Researcher: Which surface of the target does the binder cover?

Modeller: A patch of helices and neighbouring loops on a PRD domain-containing protein from Lactococcus, with a mix of hydrophobic, polar and charged side chains. All structures and outcomes here are computed predictions, untested by experiment.

Researcher: The target sequence is: MNTVEKCIQEQVVSGDIEALKALVSEIEQVFARENLTASELQWKVMINHFDAVIARQLSGEKLPEMDSSLFADLSEQSMQLAREVAGSIKVIEESEIFLIAVHMENVLGNIN

The starting minibinder, 65 residues long, is: MTREEFEELARRILEKRKREGNKYTKEDFRVILLGWLYKNFPGIPDEKMQEYLDEFSKLIDEVIG

Structure prediction before any mutation:
Amino acid sequence: MNTVEKCIQEQVVSGDIEALKALVSEIEQVFARENLTASELQWKVMINHFDAVIARQLSGEKLPEMDSSLFADLSEQSMQLAREVAGSIKVIEESEIFLIAVHMENVLGNIN
Amino acid sequence: MTREEFEELARRILEKRKREGNKYTKEDFRVILLGWLYKNFPGIPDEKMQEYLDEFSKLIDEVIG
């Protein structure tokens, strides 16, 4: 059982398990394309957060707008990856995209 | 930014969102704080990241309940 499968099995799902699995599979494909590898802890944190994102989509709740200055240092690549991931699940709220980009930036930081 | 400065900023953000009917989960706020952590410690080892995440959880519980 690989790291991602373990992290999904350990997640207490509040949204939709099938949607979560599909999203994680898409992120894995993005990471493979970009030659990125996330650590087990990075996957756990991402999967926990994405479950909340999916749950909000199901409920129709929207995150409030955030102060964009909190995220001013995120790289263009992080934002590009975040928009791609968000687009795959039809997330358009910038506050959601900023939070996804934090994960992308974290994983990009693994490159040396 | 020092850790104490970040904690004060984090409290202000949490209190503002709480007053505004903030729908952020504790997990969402952990991601916000992780953004600060990563900015200040790029390439942080997982063990240290976990220590900070535990401390963030305590801060979040303190402010949000």
């Amino acid at each position: 059982m690989n790291t991602v499968e373990k992290c999904i099995q350990e997640q207490v799902v509040s949204g939709d398990i099938e949607a979560l699995k599909a999203l994680v599979s898409e992120i894995e494909q993005v990471f493979a394309r970009e030659n990125l590898t996330a650590s087990e802890l990075q996957w756990k944190v991402m999967i926990n957060h994405f479950d909340a994102v999916i749950a909000r989509q199901l409920s129709g709740e929207k995150l409030p707008e955030m102060d964009s200055s909190l995220f001013a240092d995120l790289s263009e690549q992080s934002m590009q990856l975040a928009r791609e991931v968000a687009g795959s699940i039809k997330v358009i709220e910038e506050s959601e995209i900023f939070l996804i980009a934090v994960h992308m930036e974290n994983v990009l930081g693994n490159i040396n | 930014m020092t850790r104490e400065e970040f904690e004060e900023l984090a409290r202000r953000i949490l209190e503002k969102r709480k007053r505004e009917g903030n729908k952020y989960t504790k997990e969402d706020f952990r991601v916000i704080l992780l953004g600060w952590l990563y900015k200040n410690f790029p390439g942080i080892p997982d063990e240290k990241m976990q220590e900070y995440l535990d401390e963030f959880s305590k801060l979040i519980d303190e402010v949000i309940g």

Each round is compared with the template, the best design so far. How do the swaps p.Asn22Lys and p.Trp36Gln change binding?

Modeller: They boost predicted binding greatly, and both enter the template. In the binder's second helix, Trp36 has no lasting contact with the target, whereas Gln36 hydrogen-bonds to the backbone of target Leu70. Binder loop position 22 only grazes target Pro64 with either side chain. Nearby, the binder loses Lys23's contact with target Glu61 and Tyr24's hydrogen bond to the Pro64 backbone. The new glutamine bond is a plausible cause of the gain, but neither swap appears alone.

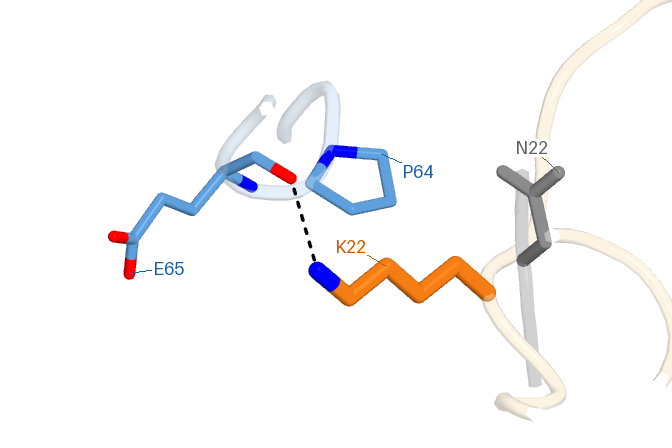
The p.Asn22Lys swap, with the old side chain in gray, the new one in orange, and target Pro64 and Glu65 in blue. The close-ups each come from a single predicted structure, whose polar contacts are dashed; the text goes by what most predictions agree on, which may be fewer bonds.

Researcher: Does a variant with p.Tyr38Phe and p.Leu53Val gain or lose affinity?

Modeller: It loses a great deal of predicted affinity, so the template stands. Binder Tyr38, in the second helix, rests against target Asn106, and Leu53, in the third, against target Leu41. The swaps remove a hydroxyl and shorten a hydrophobic side chain. The variant cannot be placed reliably on the target, so contacts cannot tell us which matters.

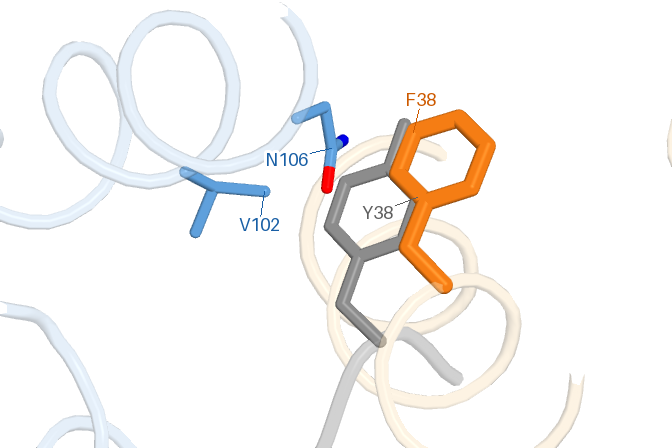
The p.Tyr38Phe swap, with target Val102 and Asn106.

Researcher: If the template acquires p.Thr25Ile and p.Leu34Lys, which way would binding move?

Modeller: Steeply downward, by prediction, and neither is kept. In the template, loop residue Thr25 only brushes target Ala52 and Arg56, while Leu34 in the second helix lies against target Val102. Putting a charge against that valine could be costly, but the swaps come together and the variant has no dependable pose to inspect.

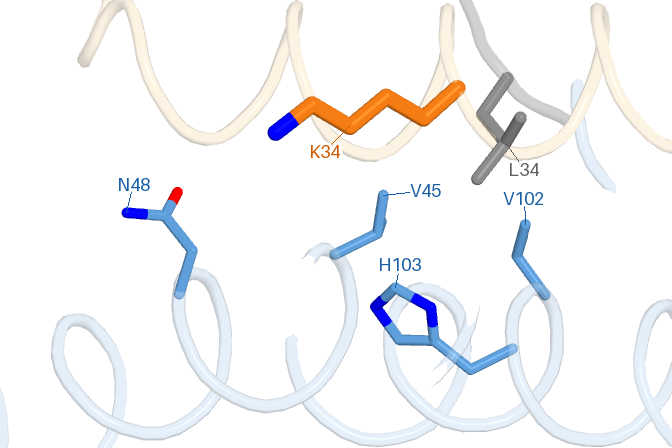
The p.Leu34Lys swap, with target Val45, Asn48, Val102 and His103.

Researcher: What happens to binding with p.Val31Trp and p.Tyr38His?

Modeller: It is predicted to fall sharply, and both are dropped. Binder Val31, in the second helix, nestles among target His49, Leu99, Val102 and His103. Tryptophan may be too large for that space, and histidine could alter binder position 38's contact with target Asn106. Both are inferences, since the variant's placement is uncertain.

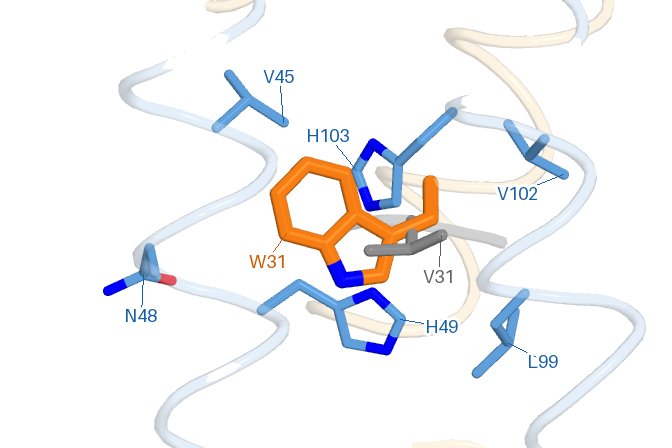
The p.Val31Trp swap, with target His49, Leu99, Val102 and His103.

Researcher: How does p.Val31Glu alone change binding?

Modeller: It severely erodes predicted binding, so valine stays. No trustworthy complex emerges, but here a single swap is responsible. Glutamate would bring a longer, charged side chain against target Leu99 and Val102, and stripping water from a charge is expensive. A snug site suited to a small hydrophobic residue would fit both this result and the tryptophan one.

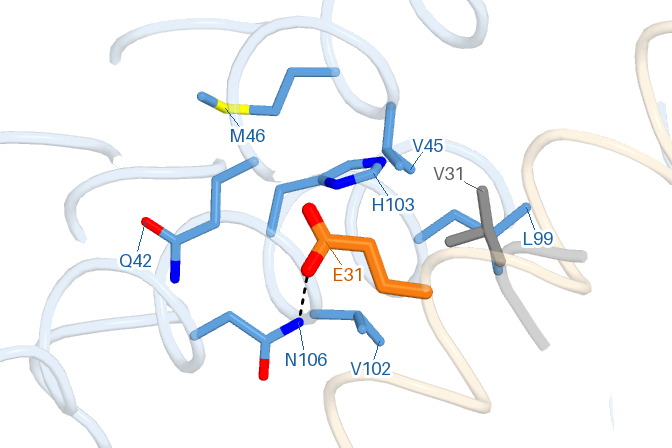
The p.Val31Glu swap, with target Val45, Leu99, Val102 and His103.

Researcher: Is affinity gained or lost with p.Ile32Tyr and p.Gln50His?

Modeller: Predicted affinity is lost, by a wide margin, and the template is unchanged. Binder Ile32, in the second helix, meets target Met66, a natural hydrophobic pairing. Gln50, in the third, leans on target Leu41. A rigid tyrosine ring may fit poorly beside the methionine, but with paired swaps and no reliable pose the cause stays open.

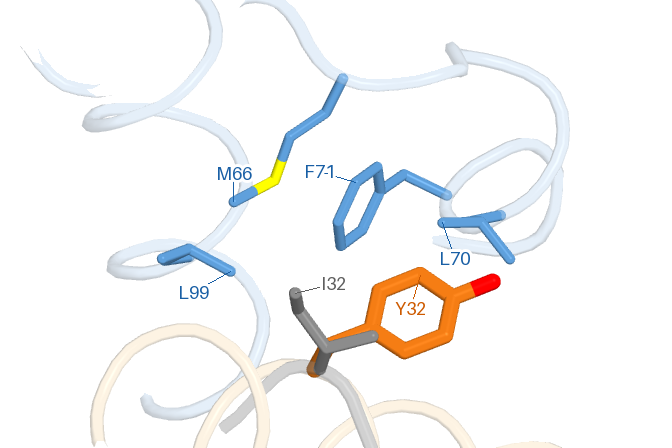
The p.Ile32Tyr swap, with the variant laid onto the template's pose, beside target Met66, Leu70, Phe71 and Leu99.

Researcher: Suppose the template takes p.Lys39Thr and p.Gln50Asn. Where would binding go?

Modeller: Probably nowhere; the prediction is about flat, and neither is adopted. In the binder's second helix, Thr39 still touches target Asp73 but gives up lysine's salt bridge to it. The shorter Asn50 hardly reaches target Leu41. Both original interactions seem dispensable, perhaps because exposed polar groups are nearly as well served by water.

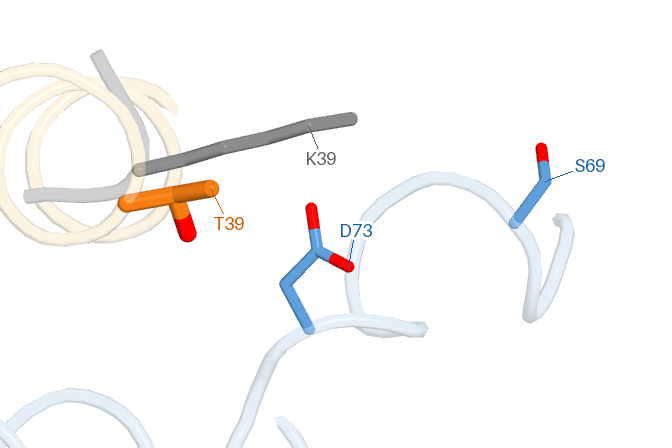
The p.Lys39Thr swap, with target Ser69 and Asp73.

Researcher: What happens to binding in the p.Tyr38Leu variant?

Modeller: It is expected to go up, and Leu38 joins the template. Where the binder's tyrosine lies against target Asn106, leucine contacts both Glu105 and Asn106. Those polar residues have carbon stems, and a compact aliphatic side chain may settle against them better than a ring does. Tyrosine's hydroxyl is evidently not required, although the earlier phenylalanine and histidine remain entangled with their partner swaps.

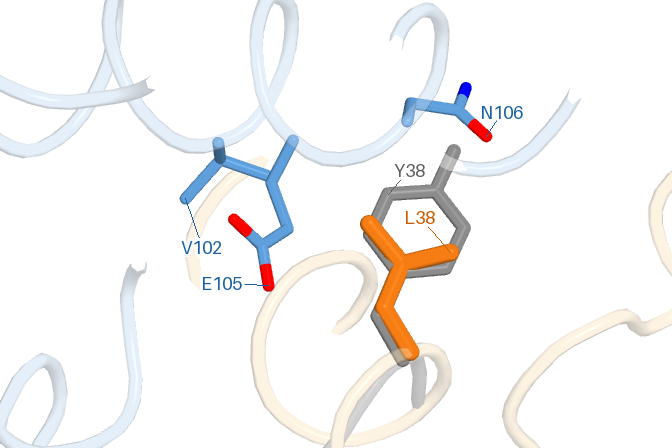
The p.Tyr38Leu swap, with target Val102, Glu105 and Asn106.

Researcher: What does p.Asp28Leu do to binding?

Modeller: It erodes modelled binding heavily and is discarded. Binder Asp28, in the second helix, forms a salt bridge with target Arg56 and touches Leu99. Leucine keeps the Leu99 contact and adds target Leu63, Pro64 and Met66, but cannot pair with the arginine. Elsewhere, binder Glu27 and Leu34 pick up target Ala52 and Asn106, while binder Tyr24, Met49 and Leu53 lose target Leu63, Asn106 and Leu41, respectively. The charge pair may hold the binder in register, a job that extra hydrophobic contact apparently cannot do.

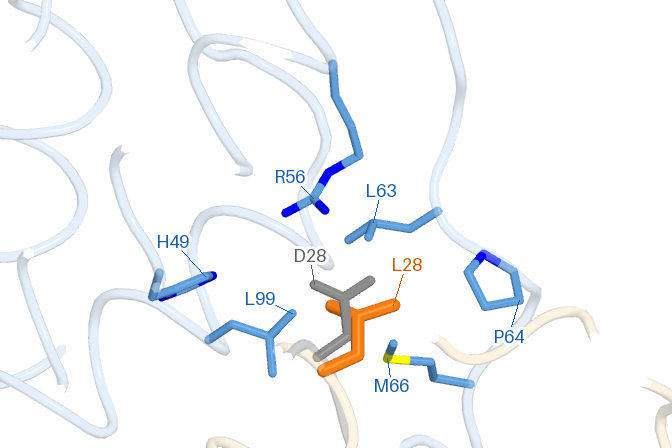
The p.Asp28Leu swap, with target Arg56, Leu63, Pro64, Met66 and Leu99.

Researcher: Does the variant with p.Ile32Trp and p.Gly65Asn gain or lose affinity?

Modeller: It suffers a large loss of computed affinity, so neither is kept. Binder Trp32 touches target Phe71 in place of Met66. Binder Tyr24 and Leu34 also part from target Leu63 and Val102, and Gln36 loses its bond to target Leu70. Position 65, the binder's last residue, has no persistent contact either way, which makes the bulky tryptophan the likelier cause.

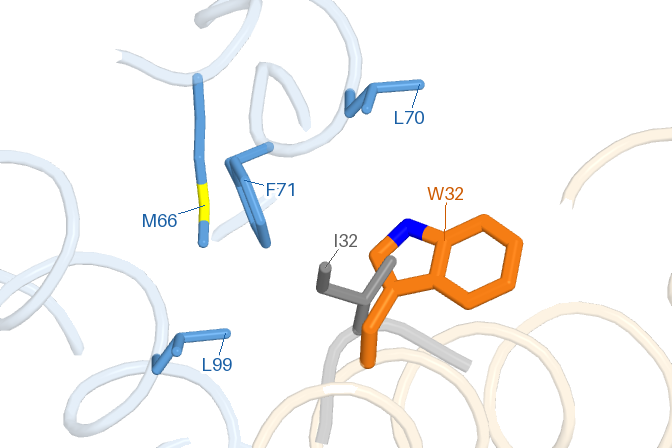
The p.Ile32Trp swap, with target Met66, Leu70, Phe71 and Leu99.

Researcher: With p.Arg30Leu and p.Met49Ser added, which direction would binding take?

Modeller: Most likely neither; it is modelled as about level, and the template stays. In the binder's second helix, Arg30 only skims target Asn48, and leucine makes no regular contact. In the third, Met49 rests on target Leu41 and Asn106, while the small serine just reaches Leu41. The methionine's packing therefore seems to contribute little.

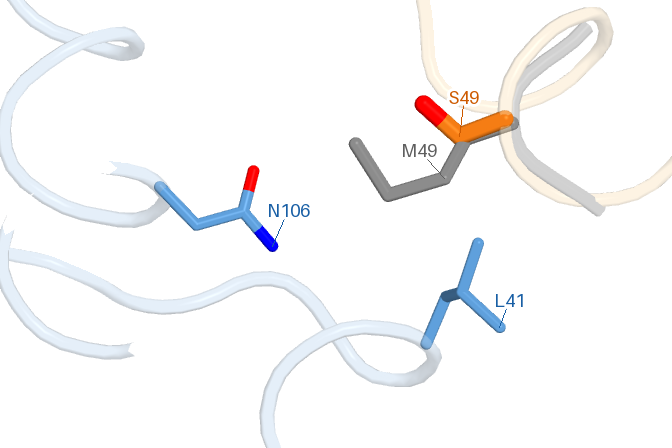
The p.Met49Ser swap, with target Leu41 and Asn106.

Researcher: What becomes of binding with p.Arg17Val and p.Asp28Gln?

Modeller: It is predicted to drop a long way, and both are set aside. Arg17, in the binder's first helix, lightly touches target Asp67 and Leu70, and valine loses those contacts. Binder Gln28 trades the Arg56 salt bridge and Leu99 contact for target Leu63, Pro64 and Met66, hydrogen-bonding to the Pro64 backbone. Binder Tyr24 shifts from target Leu63 and Pro64 to Asp67 and Leu70, and binder Glu27 replaces Val31 against target His49. As with leucine at 28, losing the charge accompanies a rearranged interface, though the swap at 17 could contribute.

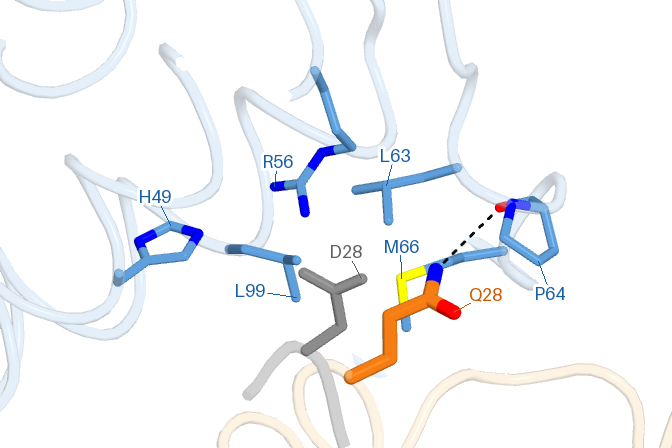
The p.Asp28Gln swap, with target His49, Arg56, Leu63, Pro64 and Met66.

Researcher: How does p.Ile32Gln change binding?

Modeller: It erodes predicted binding, so isoleucine remains. Glutamine still touches target Met66, but binder Gln36 loses its bond to target Leu70, and Leu38 its contact with target Glu105. A polar amide is probably a poorer partner for methionine, even when the two still meet.

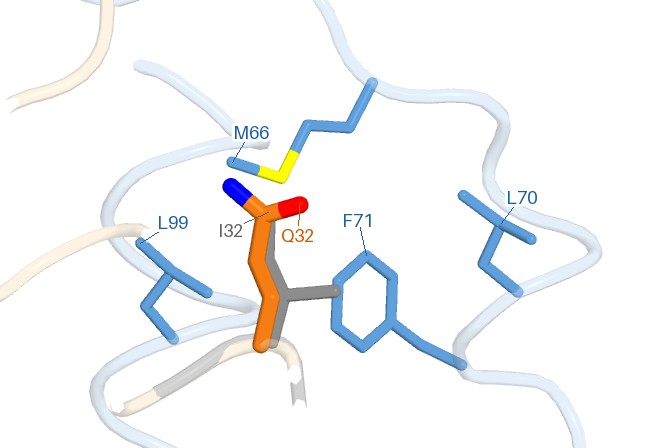
The p.Ile32Gln swap, with target Met66, Leu70, Phe71 and Leu99.

Researcher: Does the p.Lys23Gln variant gain or lose affinity?

Modeller: Neither; predicted affinity is roughly conserved, and the swap is not carried forward. This binder loop position only brushes target Pro64 as lysine or glutamine, so its charge appears to matter little.

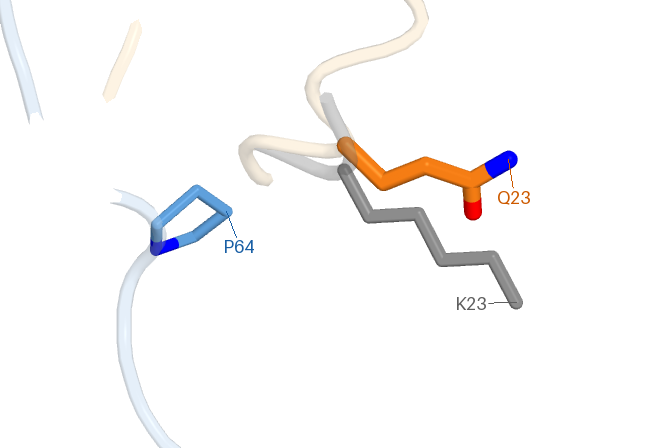
The p.Lys23Gln swap, with target Pro64.

Researcher: If the template acquires p.Glu7Leu and p.Arg17Ala, where would binding move?

Modeller: Upward, according to the prediction, and both are kept. They lie in the binder's first helix. Position 7 has no stable target contact before or after, and Ala17 gives up arginine's faint touch on target Asp67 and Leu70. The contacts do not explain the gain, and neither swap can be credited alone.

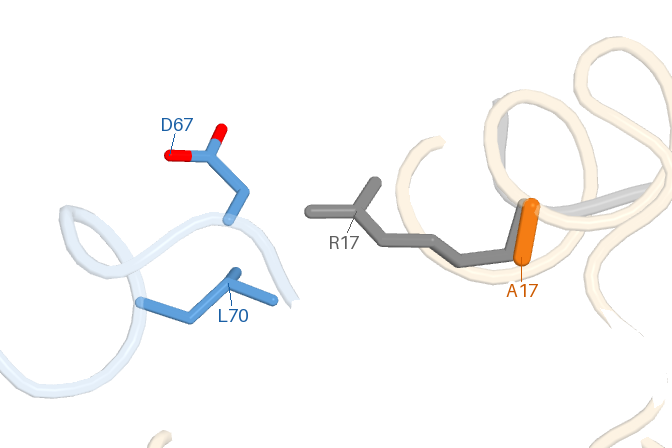
The p.Arg17Ala swap, with target Asp67 and Leu70.

Researcher: What happens to binding with p.Ile32Trp and p.Lys39Arg?

Modeller: It is expected to go down, and the template holds. Binder Arg39 preserves the salt bridge to target Asp73. Trp32 this time keeps target Met66 and adds Leu70 and Phe71. Binder Lys22 gains contact with target Pro64, but Ile13 loses target Leu70. The large ring may disturb neighbouring packing, although its effect is again not isolated.

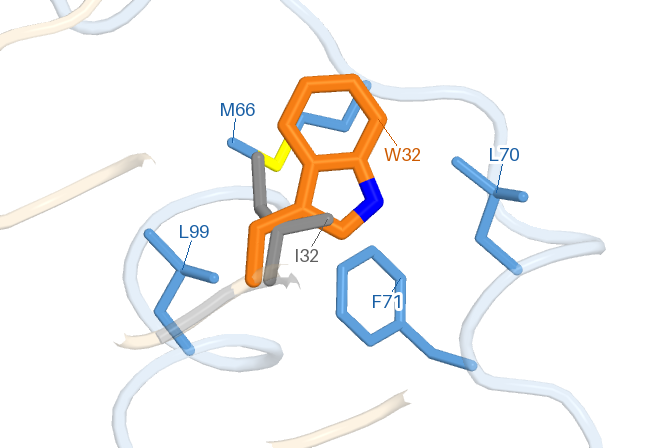
The p.Ile32Trp swap, beside target Met66, Leu70, Phe71 and Leu99.

Researcher: Which design ranks best overall?

Modeller: The one carrying p.Glu7Leu, p.Arg17Ala, p.Asn22Lys, p.Trp36Gln and p.Tyr38Leu. Its predicted binding is far better than the starting design's, and its interface is modelled with confidence.

Its sequence is: MTREEFLELARRILEKAKREGKKYTKEDFRVILLGQLLKNFPGIPDEKMQEYLDEFSKLIDEVIG

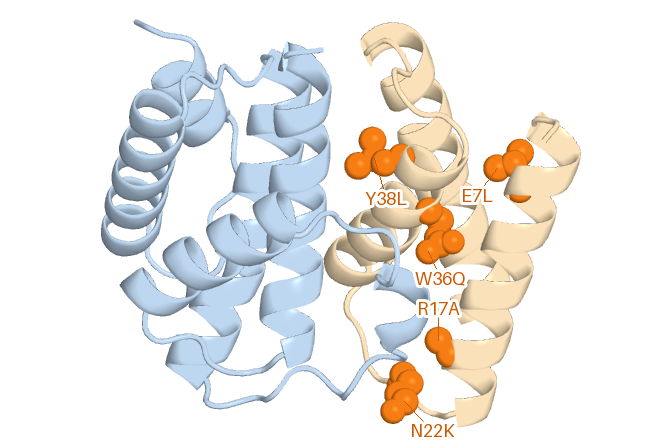
The whole final complex, with the target in pale blue, the binder in pale orange, and side chains that differ from the start as orange spheres.

Researcher: What does this target want from a binder?

Modeller: The predictions favor an interface carried by the binder's second helix. Single swaps support an acidic Asp28 facing target Arg56, a small hydrophobic Val31 among target His49, Leu99, Val102 and His103, an aliphatic Ile32 on target Met66, and Leu38 against target Glu105 and Asn106. Paired swaps suggest, less firmly, a hydrophobic Leu34 on target Val102 and a hydrogen-bonding Gln36 at the backbone of target Leu70.

Around that core, binder Tyr24 covers target Leu63, Pro64 and Met66, Lys16 pairs with target Asp67, and Asp46 bonds to target Ser39, though no swap probes them. Binder positions 23, 30, 39, 49 and 50 appear to tolerate some change, while shortening Leu53 against target Leu41 remains suspect. The predictions argue against removing the charge at 28, placing a charge at 31 or putting a polar residue at 32, and probably also against a charge at 34 or large rings at 31 and 32. A side chain that touches more of this target does not necessarily improve predicted binding.